# Reshaping an antibody against a tetratricopeptide repeat protein

A methionine, greasy and flexible, begins the chain of our target, a tetratricopeptide repeat protein from Pseudomonadota. The binder is an antibody Fv with a heavy chain (HC) and a light chain (LC). Every structure and binding verdict here comes from computation, not measurement.

Target: MPTENVIQKSAALRGKGKFDDAIELIERSIHNIDPDTKVIAWLEAFRAAKEKGDQALTRKYAELVASEEPDMPSVQDYL

Starting design: VH: EVQLQQSGADLVKPGASVKLSCTASGFTSTYSITHWVKQRPEQGLEWIGRIITDYGLTKYDPKFQGKATITTDTSSNTAYLQLSSLTSEDTAVYYCASLLFSPEYNRIYWGQGTSVTVSS VL: DIQMTQSPASLSASVGETVTITCRASGNINYFLAWYQQKQGKSPQLLVYSASSLSDGVPSRFSGSGSGTQYSLKINSLQPEDFGSYYCQHSGQNPETFGGGTKLEIK

Computed backbone of the complex, before any changes:
């Protein structure tokens, strides 16, 4: 469990419309995140991709979320 | 200041059920992953399971399948552990531990523990 | 399921000594290992996460190391407040099992 919350930092970048920066932060941090927290991290990348309007990235991150939690409700419509 | 407040000690009879609570306070709304941990007297820690609170998604140690049920009430920031068909093996202190994703950091917080005593 | 074998089960040492506690996992846990301290009558407290990262406020005399299946917690220059029990826990998969614990007694 990291001492800084990259998930919330990514959410702040997304709130500023910096979607690619939000995604990149998650991507470079993911290897240091344990499996249960990893699903929340991929959910942030999913949200950034969705708000960016990038359908291919949205599906990529929906699949990554589902690989950790197959029954995650918020991504089901994008698989 | 973040606090996890657990429900008070319980003395219960074999065969009954008990429902323990763990309420988070001192932060704004955020994601959380709440774990439940058992510690029998003079013994080590056992992981029971966890719930991803916003989505109600649970996983359990196979040893606790059918024994433990983890639920949440997100409107009150409370997680629950229900233990069924109690036996003397369920006499323990039960801890909740939550990974909270606040705006500034994610950290694990522990409740103070709830003692459950199963007696005939 | 991954089992954690922690050793020693108990340990006596004097203030100022250096001690090492070990955990062996039955399968690769990829650095997803935490160390907890539990003082008598209190909840566990996180010392180390991700095998070697110190939690906020933990003194630098604590250090974690290891990879793959073998991990260690080292406590340099023991202080009286280090007395208590220590547990490792993996989070590399479900279930997230704990080691059996080490009771550290200060002589």
């Amino acid at each position: 469990m990291p001492t800084e919350n990259v998930i919330q930092k990514s959410a702040a970048l997304r709130g500023k419309g910096k979607f690619d920066d939000a995604i990149e932060l998650i991507e470079r941090s993911i290897h240091n995140i344990d499996p249960d927290t990893k699903v929340i991290a991929w959910l942030e990348a999913f949200r950034a991709a969705k708000e960016k309007g990038d359908q291919a990235l949205t599906r990529k991150y929906a699949e990554l979320v589902a690989s950790e939690e197959p029954d995650m409700p918020s991504v089901q419509d994008y698989l | 200041e973040v606090q996890l407040q657990q429900s008070g000690a319980d003395l219960v009879k074999p065969g009954a059920s008990v429902k323990l609570s763990c309420t988070a306070s001192g932060f704004t709304s955020t994601y959380s992953i709440t774990h439940w941990v058992k510690q029998r007297p003079e013994q080590g820690l056992e992981w029971i399971g966890r719930i991803i609170t916003d989505y109600g998604l649970t996983k359990y140690d196979p040893k606790f399948q059918g024994k433990a049920t983890i639920t949440t009430d997100t409107s009150s920031n409370t997680a629950y552990l229900q233990l069924s068909s109690l036996t003397s093996e369920d006499t323990a202190v039960y801890y909740c531990a939550s990974l909270l994703f606040s705006p500034e950091y994610n950290r694990i917080y522990w409740g103070q523990g709830t003692s459950v005593t199963v007696s005939s | 399921d991954i089992q954690m074998t922690q050793s020693p089960a108990s340990l006596s040492a004097s203030v100022g000594e250096t001690v090492t506690i070990t955990c062996r996992a039955s399968g690769n846990i990829n650095y997803f290992l935490a160390w907890y301290q539990q003082k008598q009558g209190k909840s566990p407290q996180l010392l180390v996460y991700s095998a070697s990262s110190l939690s906020d406020g933990v003194p630098s005399r604590f250090s974690g190391s290891g990879s793959g299946t073998q991990y260690s917690l080292k406590i340099n220059s023991l202080q009286p407040e280090d007395f208590g029990s220590y547990y490792c826990q993996h989070s590399g998969q479900n279930p997230e099992t704990f080691g059996g614990g080490t009771k550290l007694e200060i002589k």

Numbering is sequential along each chain. Binder residues carry HC or LC; all others belong to the target. Each mutant is made from, and compared with, the working design, our best so far.

## HC F101->M and HC S102->N

Problem: Is the HC F101->M, HC S102->N mutant expected to keep, gain or lose binding?

Solution: It is likely to keep it. In CDR-H3, methionine retains the phenylalanine's contacts with I7 and T37 but loses I40. Backbone hydrogen bonds to Q8 and N5 survive, suggesting some freedom in these side chains. The working design stays.

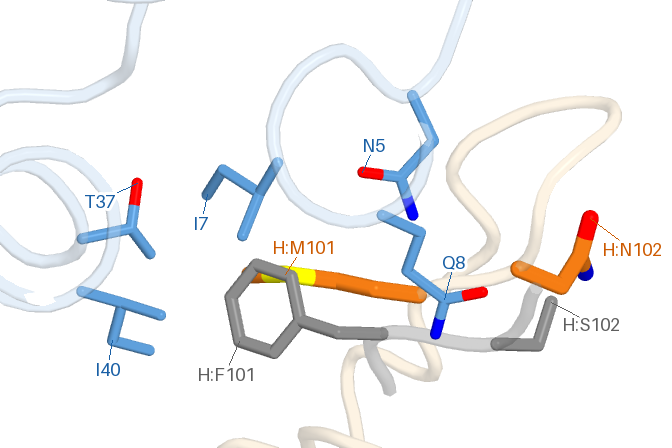
HC F101->M and HC S102->N near N5, I7, Q8, T37 and I40, with old side chains gray, new ones orange and target residues blue. Each close-up shows one of several predicted models, with close polar atoms joined by dashes; the discussion ignores those that don't recur across predictions.

## HC Y105->S and LC F32->M

Problem: Does the HC Y105->S, LC F32->M mutant lose or gain predicted affinity?

Solution: Neither. The CDR-H3 tyrosine only grazes the target, as does serine. In CDR-L1, methionine keeps I33 and D34 but gives up N32 and P35. New hydrogen bonds from HC N106 to the T3 and E4 backbone may compensate. Neither change is kept.

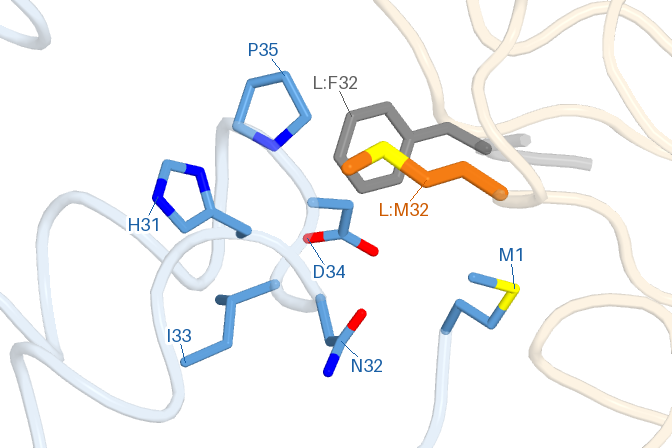
LC F32->M beside N32, I33, D34 and P35.

## LC F32->E and LC Y49->F

Problem: Assume we introduce LC F32->E and LC Y49->F. Is binding predicted to drop?

Solution: Yes, sharply. No reliable pose emerges, so we can only reason from the old contacts. Glutamate would replace a ring lying against N32 through P35, bringing negative charge near D34. Framework residue LC Y49, beside M1 and P2, loses its hydroxyl. We discard both changes.

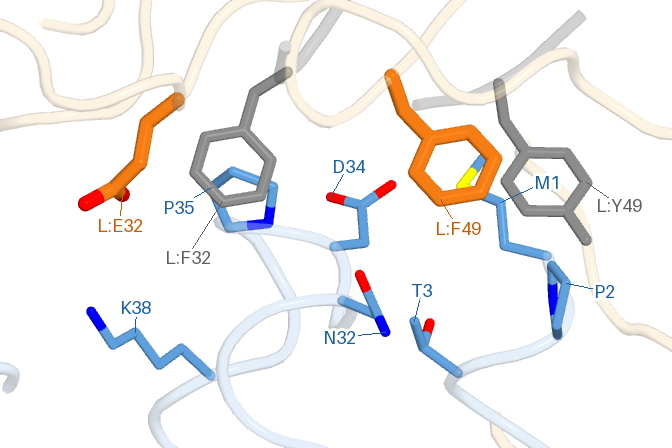
LC F32->E and LC Y49->F with M1, P2, N32, D34 and P35.

## HC Y105->K and LC S91->Y

Problem: Would the HC Y105->K, LC S91->Y mutant bind better or worse than the working design?

Solution: Far better, the prediction says. Lysine rests against P2, where tyrosine only brushed T3 through N5. In CDR-L3, the new tyrosine gives up serine's hydrogen bond to D34 but lies against both D34 and M1.

LC L46 also reaches P2, while LC Y49 and HC N106 hydrogen-bond to the backbone of P2 and T3 respectively. The pair seems to enclose the target's N-terminus, though we cannot divide the credit. This becomes the working design.

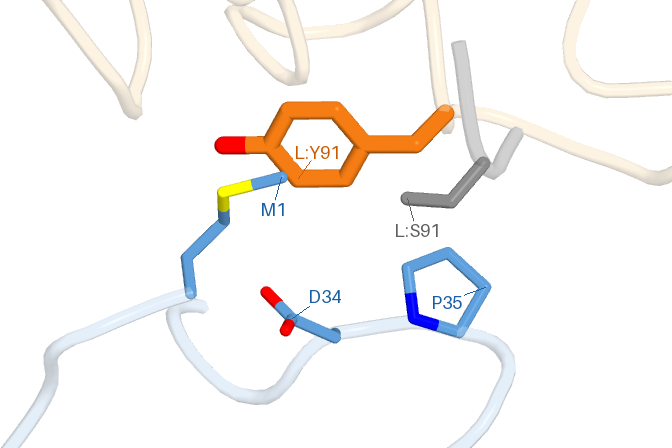
LC S91->Y beside M1, D34 and P35.

## HC I33->V and HC Y55->L

Problem: Would ordering HC I33->V with HC Y55->L give us a better binder?

Solution: Yes, a better predicted binder. In CDR-H1, valine trades contact with D36 for a light touch on T37. In CDR-H2, leucine loses tyrosine's hydrogen bond to R47 and only skims I40, L43 and M72. These thinner contacts do not explain the gain. Both changes enter the working design.

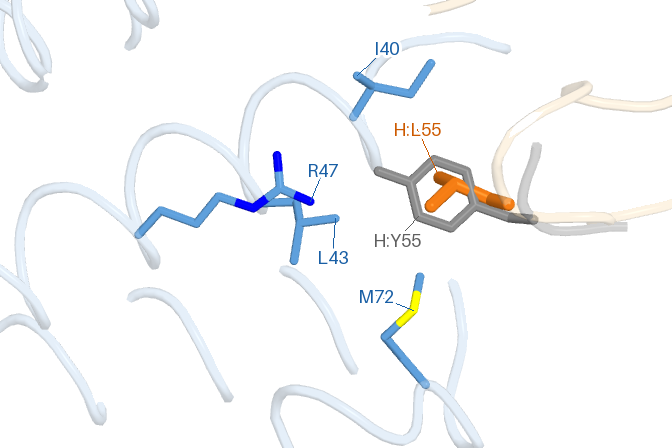
HC Y55->L facing I40, L43, R47 and M72.

## LC F32->S and LC Y49->F

Problem: Should we expect the LC F32->S, LC Y49->F mutant to keep, gain or lose binding?

Solution: It is likely to lose a great deal. Serine gives up the ring's contact with P35. Phenylalanine still meets M1 and P2, but loses T3 and the hydrogen bond to the P2 backbone. Both poor mutants at LC 32 also carry LC Y49->F, so either position could be responsible. Neither change is kept.

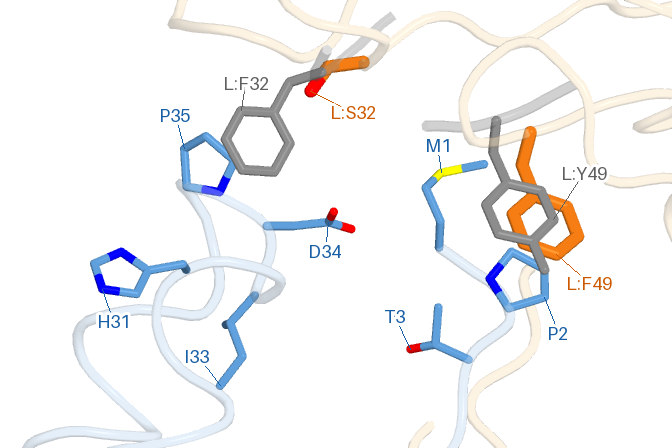
LC Y49->F and LC F32->S near M1, P2, T3 and P35.

## HC K105->D and LC N94->S

Problem: With HC K105->D and LC N94->S, does affinity rise or fall?

Solution: Predicted affinity falls steeply. Aspartate leaves P2 and only grazes N5; its charge may suit this acidic neighbourhood poorly. In CDR-L3, a backbone hydrogen bond to D36 replaces the asparagine's bond. HC R50 loses its salt bridge to D36, although HC K59 gains one, and HC L99 leaves M1. The working design stays.

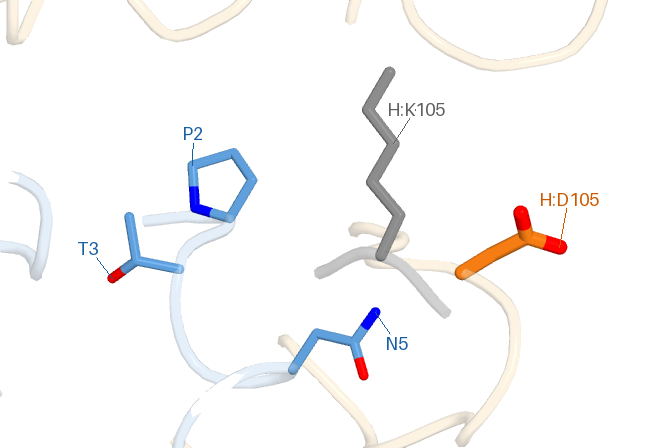
HC K105->D near P2, T3 and N5.

## HC F101->L and HC S102->G

Problem: Suppose we make HC F101->L and HC S102->G. Is binding predicted to drop?

Solution: No, it is predicted to rise. Leucine keeps T37 while releasing N5 and I7, and glycine preserves the backbone hydrogen bond to N5. LC Y91 leaves D34, but HC L99 reaches it, HC V33 meets D36, and the HC E104 backbone bonds to Q8. Perhaps the slimmer, more flexible loop settles more easily. We carry both changes forward.

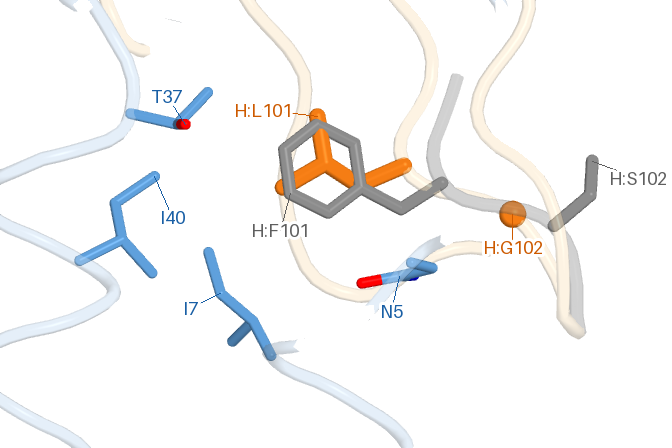
HC F101->L and HC S102->G near N5, I7, T37 and I40.

## HC L57->N and LC E96->N

Problem: Would HC L57->N with LC E96->N bind better or worse?

Solution: Worse, by prediction. The CDR-H2 asparagine keeps leucine's contact with E69 and adds a hydrogen bond. The CDR-L3 asparagine replaces a like-charge pairing with a hydrogen bond to D36. Both look attractive locally, but HC V33 loses D36 and HC E104 loses Q8, which may outweigh them. We keep neither.

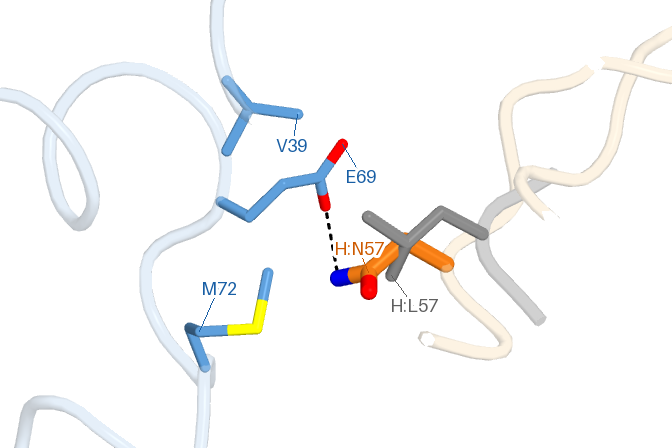
HC L57->N beside V39, E69 and M72.

## LC Y91->F and LC N94->S

Problem: Would ordering LC Y91->F with LC N94->S improve on the working design?

Solution: No, we expect a much worse binder. Phenylalanine keeps P35 but exchanges M1 for D34, and serine loses the hydrogen bond to D36. HC L99 also leaves M1, and HC E104 loses its bonds to N5 and Q8. LC N94->S now appears in two large declines, which casts suspicion without isolating it. The working design stays.

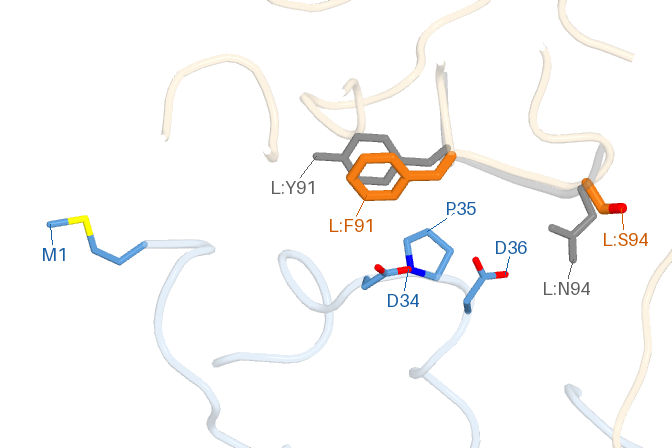
LC Y91->F and LC N94->S near M1, D34, P35 and D36.

## LC Y49->A and LC E96->I

Problem: Is the LC Y49->A, LC E96->I mutant likely to keep, gain or lose binding?

Solution: It is likely to lose heavily. Alanine scarcely reaches M1 and P2, where tyrosine covers M1 through T3 and bonds to the backbone. Isoleucine removes the negative charge near D36 but offers little contact. Heavy-chain contacts with D34, D36 and T37 also go. Every replacement of LC Y49 accompanies a large decline, suggesting its hydroxyl-bearing ring matters. We discard this pair.

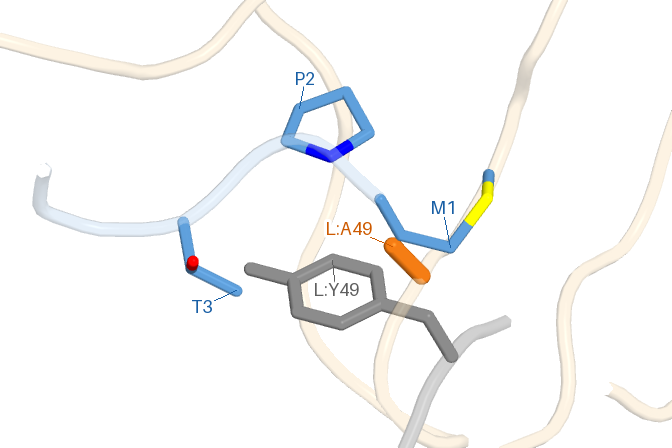
LC Y49->A beside M1, P2 and T3.

## HC L57->A and LC G92->Y

Problem: Does HC L57->A with LC G92->Y lose or gain modelled affinity?

Solution: Neither. Alanine still meets E69, and the CDR-L3 tyrosine only brushes P35, as glycine does. Leucine's bulk seems dispensable here, and the added ring finds little to hold. The working design stays.

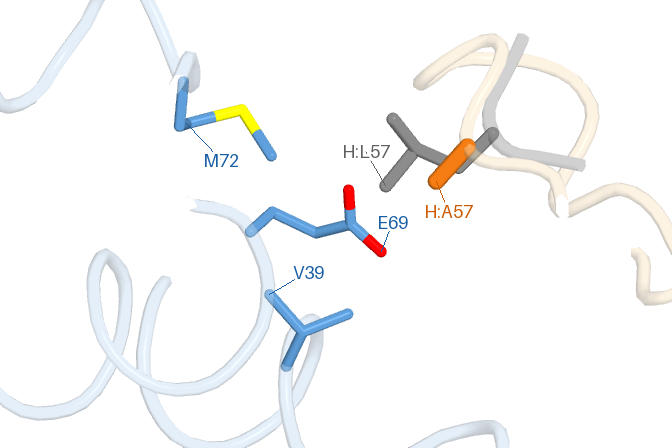
HC L57->A near V39, E69 and M72.

## HC K105->Y and HC N106->S

Problem: Assume HC K105->Y and HC N106->S are introduced. Is binding predicted to drop?

Solution: Yes, it is predicted to drop. The restored tyrosine lies against T3 and E4 instead of P2. Serine keeps the backbone hydrogen bond with T3 but loses asparagine's contact with N5, and HC E104 loses Q8. This fits a preference for lysine at HC 105, though serine may share the blame. We keep neither.

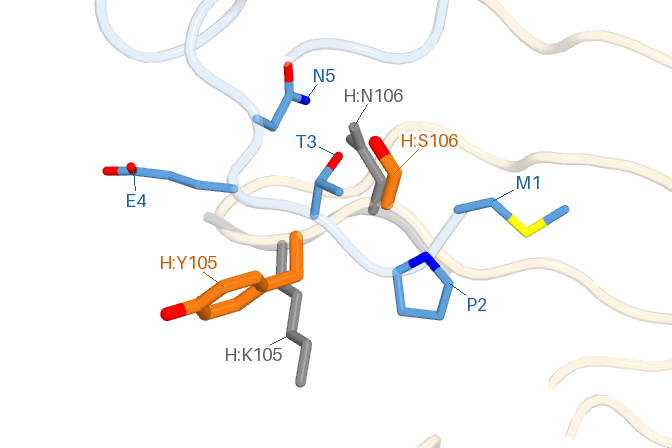
HC N106->S and HC K105->Y along M1 through N5.

## HC I52->V and HC L99->G

Problem: Would the HC I52->V, HC L99->G mutant bind better or worse?

Solution: Far worse, in the prediction. The CDR-H2 valine retains I40, but glycine in CDR-H3 abandons M1 and D34. The pose shifts, and the backbone bonds from HC 102 and HC 104 to N5 disappear. Removing the leucine plausibly leaves a hollow, though valine's part is untested alone. The working design stays.

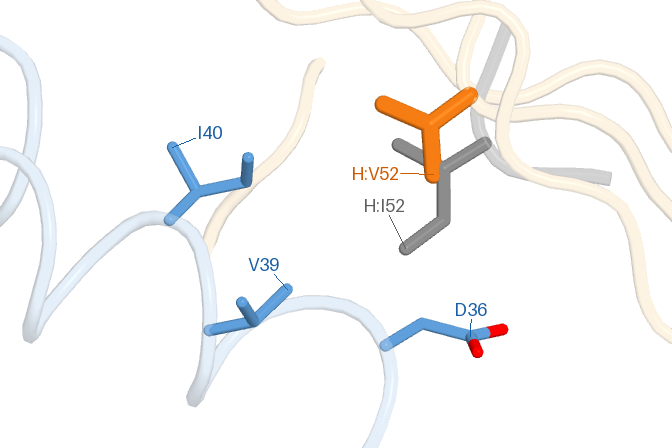
HC I52->V beside D36, V39 and I40.

## HC G102->S and HC E104->R

Problem: Would ordering HC G102->S with HC E104->R give us a better binder?

Solution: No, a worse one is predicted. Both positions keep their backbone bonds to N5, but HC 104 loses its bond to Q8, which HC P103 now touches. Since these hydrogen bonds use the backbone, altered loop shape is a plausible cause. Neither change is kept.

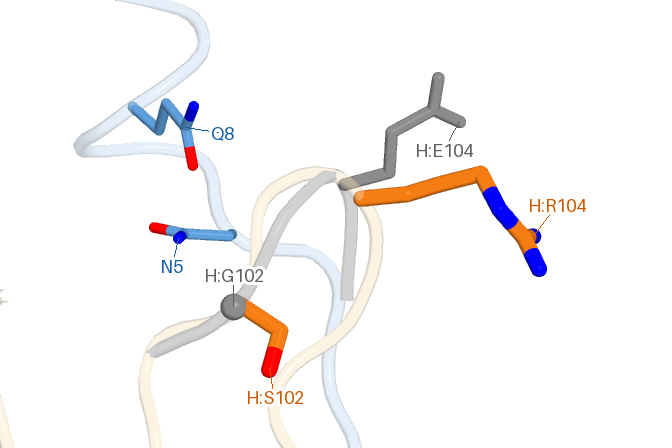
HC E104->R and HC G102->S near N5 and Q8.

## HC V33->N and LC A34->Y

Problem: Is the HC V33->N, LC A34->Y mutant expected to keep, gain or lose binding?

Solution: A large loss is likely. Valine sits against D36, whereas asparagine only skims D36 and T37. In CDR-L1, alanine grazes M1, yet the larger tyrosine finds no lasting contact. HC L101 loses T37, and HC E104 loses N5 and Q8, perhaps because the added bulk displaces CDR-H3. We discard both.

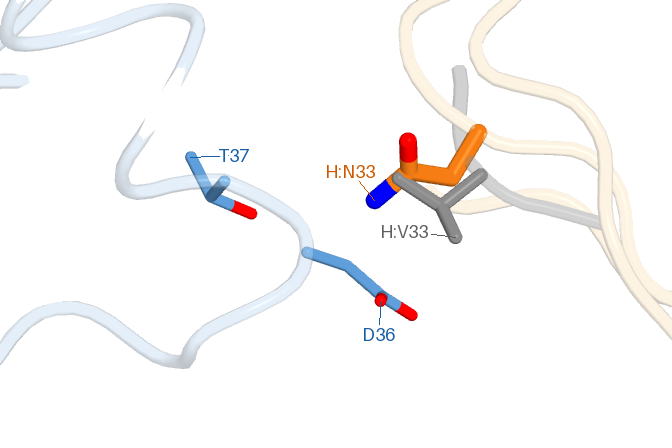
HC V33->N beside D36 and T37.

## What this target wants

The best design carries HC I33->V, HC Y55->L, HC F101->L, HC S102->G, HC Y105->K and LC S91->Y. It has a confidently modelled interface and is predicted to bind far better than the start.

Final design: VH: EVQLQQSGADLVKPGASVKLSCTASGFTSTYSVTHWVKQRPEQGLEWIGRIITDLGLTKYDPKFQGKATITTDTSSNTAYLQLSSLTSEDTAVYYCASLLLGPEKNRIYWGQGTSVTVSS VL: DIQMTQSPASLSASVGETVTITCRASGNINYFLAWYQQKQGKSPQLLVYSASSLSDGVPSRFSGSGSGTQYSLKINSLQPEDFGSYYCQHYGQNPETFGGGTKLEIK

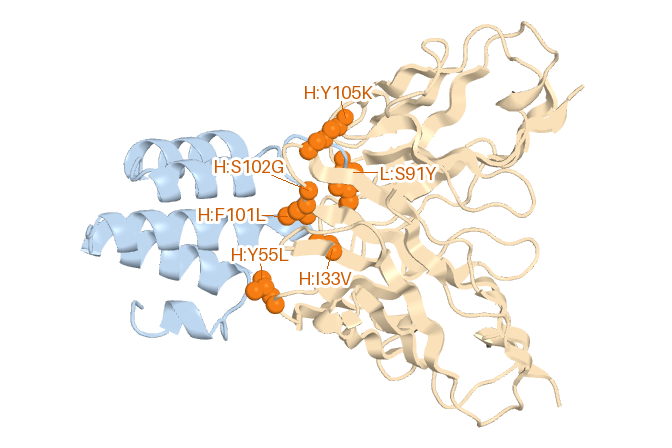
The whole final complex, target pale blue and binder pale orange, with side chains that differ from the start as orange spheres.

The predictions favor enclosing M1 and P2 with tyrosines at LC 49 and LC 91, leucines at LC 46 and HC 99, and lysine at HC 105. They favor a CDR-H3 whose backbone bonds to T3, N5 and Q8, with leucine at HC 101 and glycine at HC 102.

Around P35 and D36, the favored design has a large nonpolar residue at LC 32, valine at HC 33, a salt bridge from HC R50 and a hydrogen bond from LC N94. Aliphatic residues at HC 52 and HC 55 meet I40 and L43, while HC 57 and LC 92 appear more forgiving.

The predictions caution against trimming the side chains around M1, placing acids at LC 32 or HC 105, or crowding LC 34. Neither attempt to remove the charge of LC E96 helps, despite its closeness to D36. Because the changes come in pairs, each single-position preference remains an inference.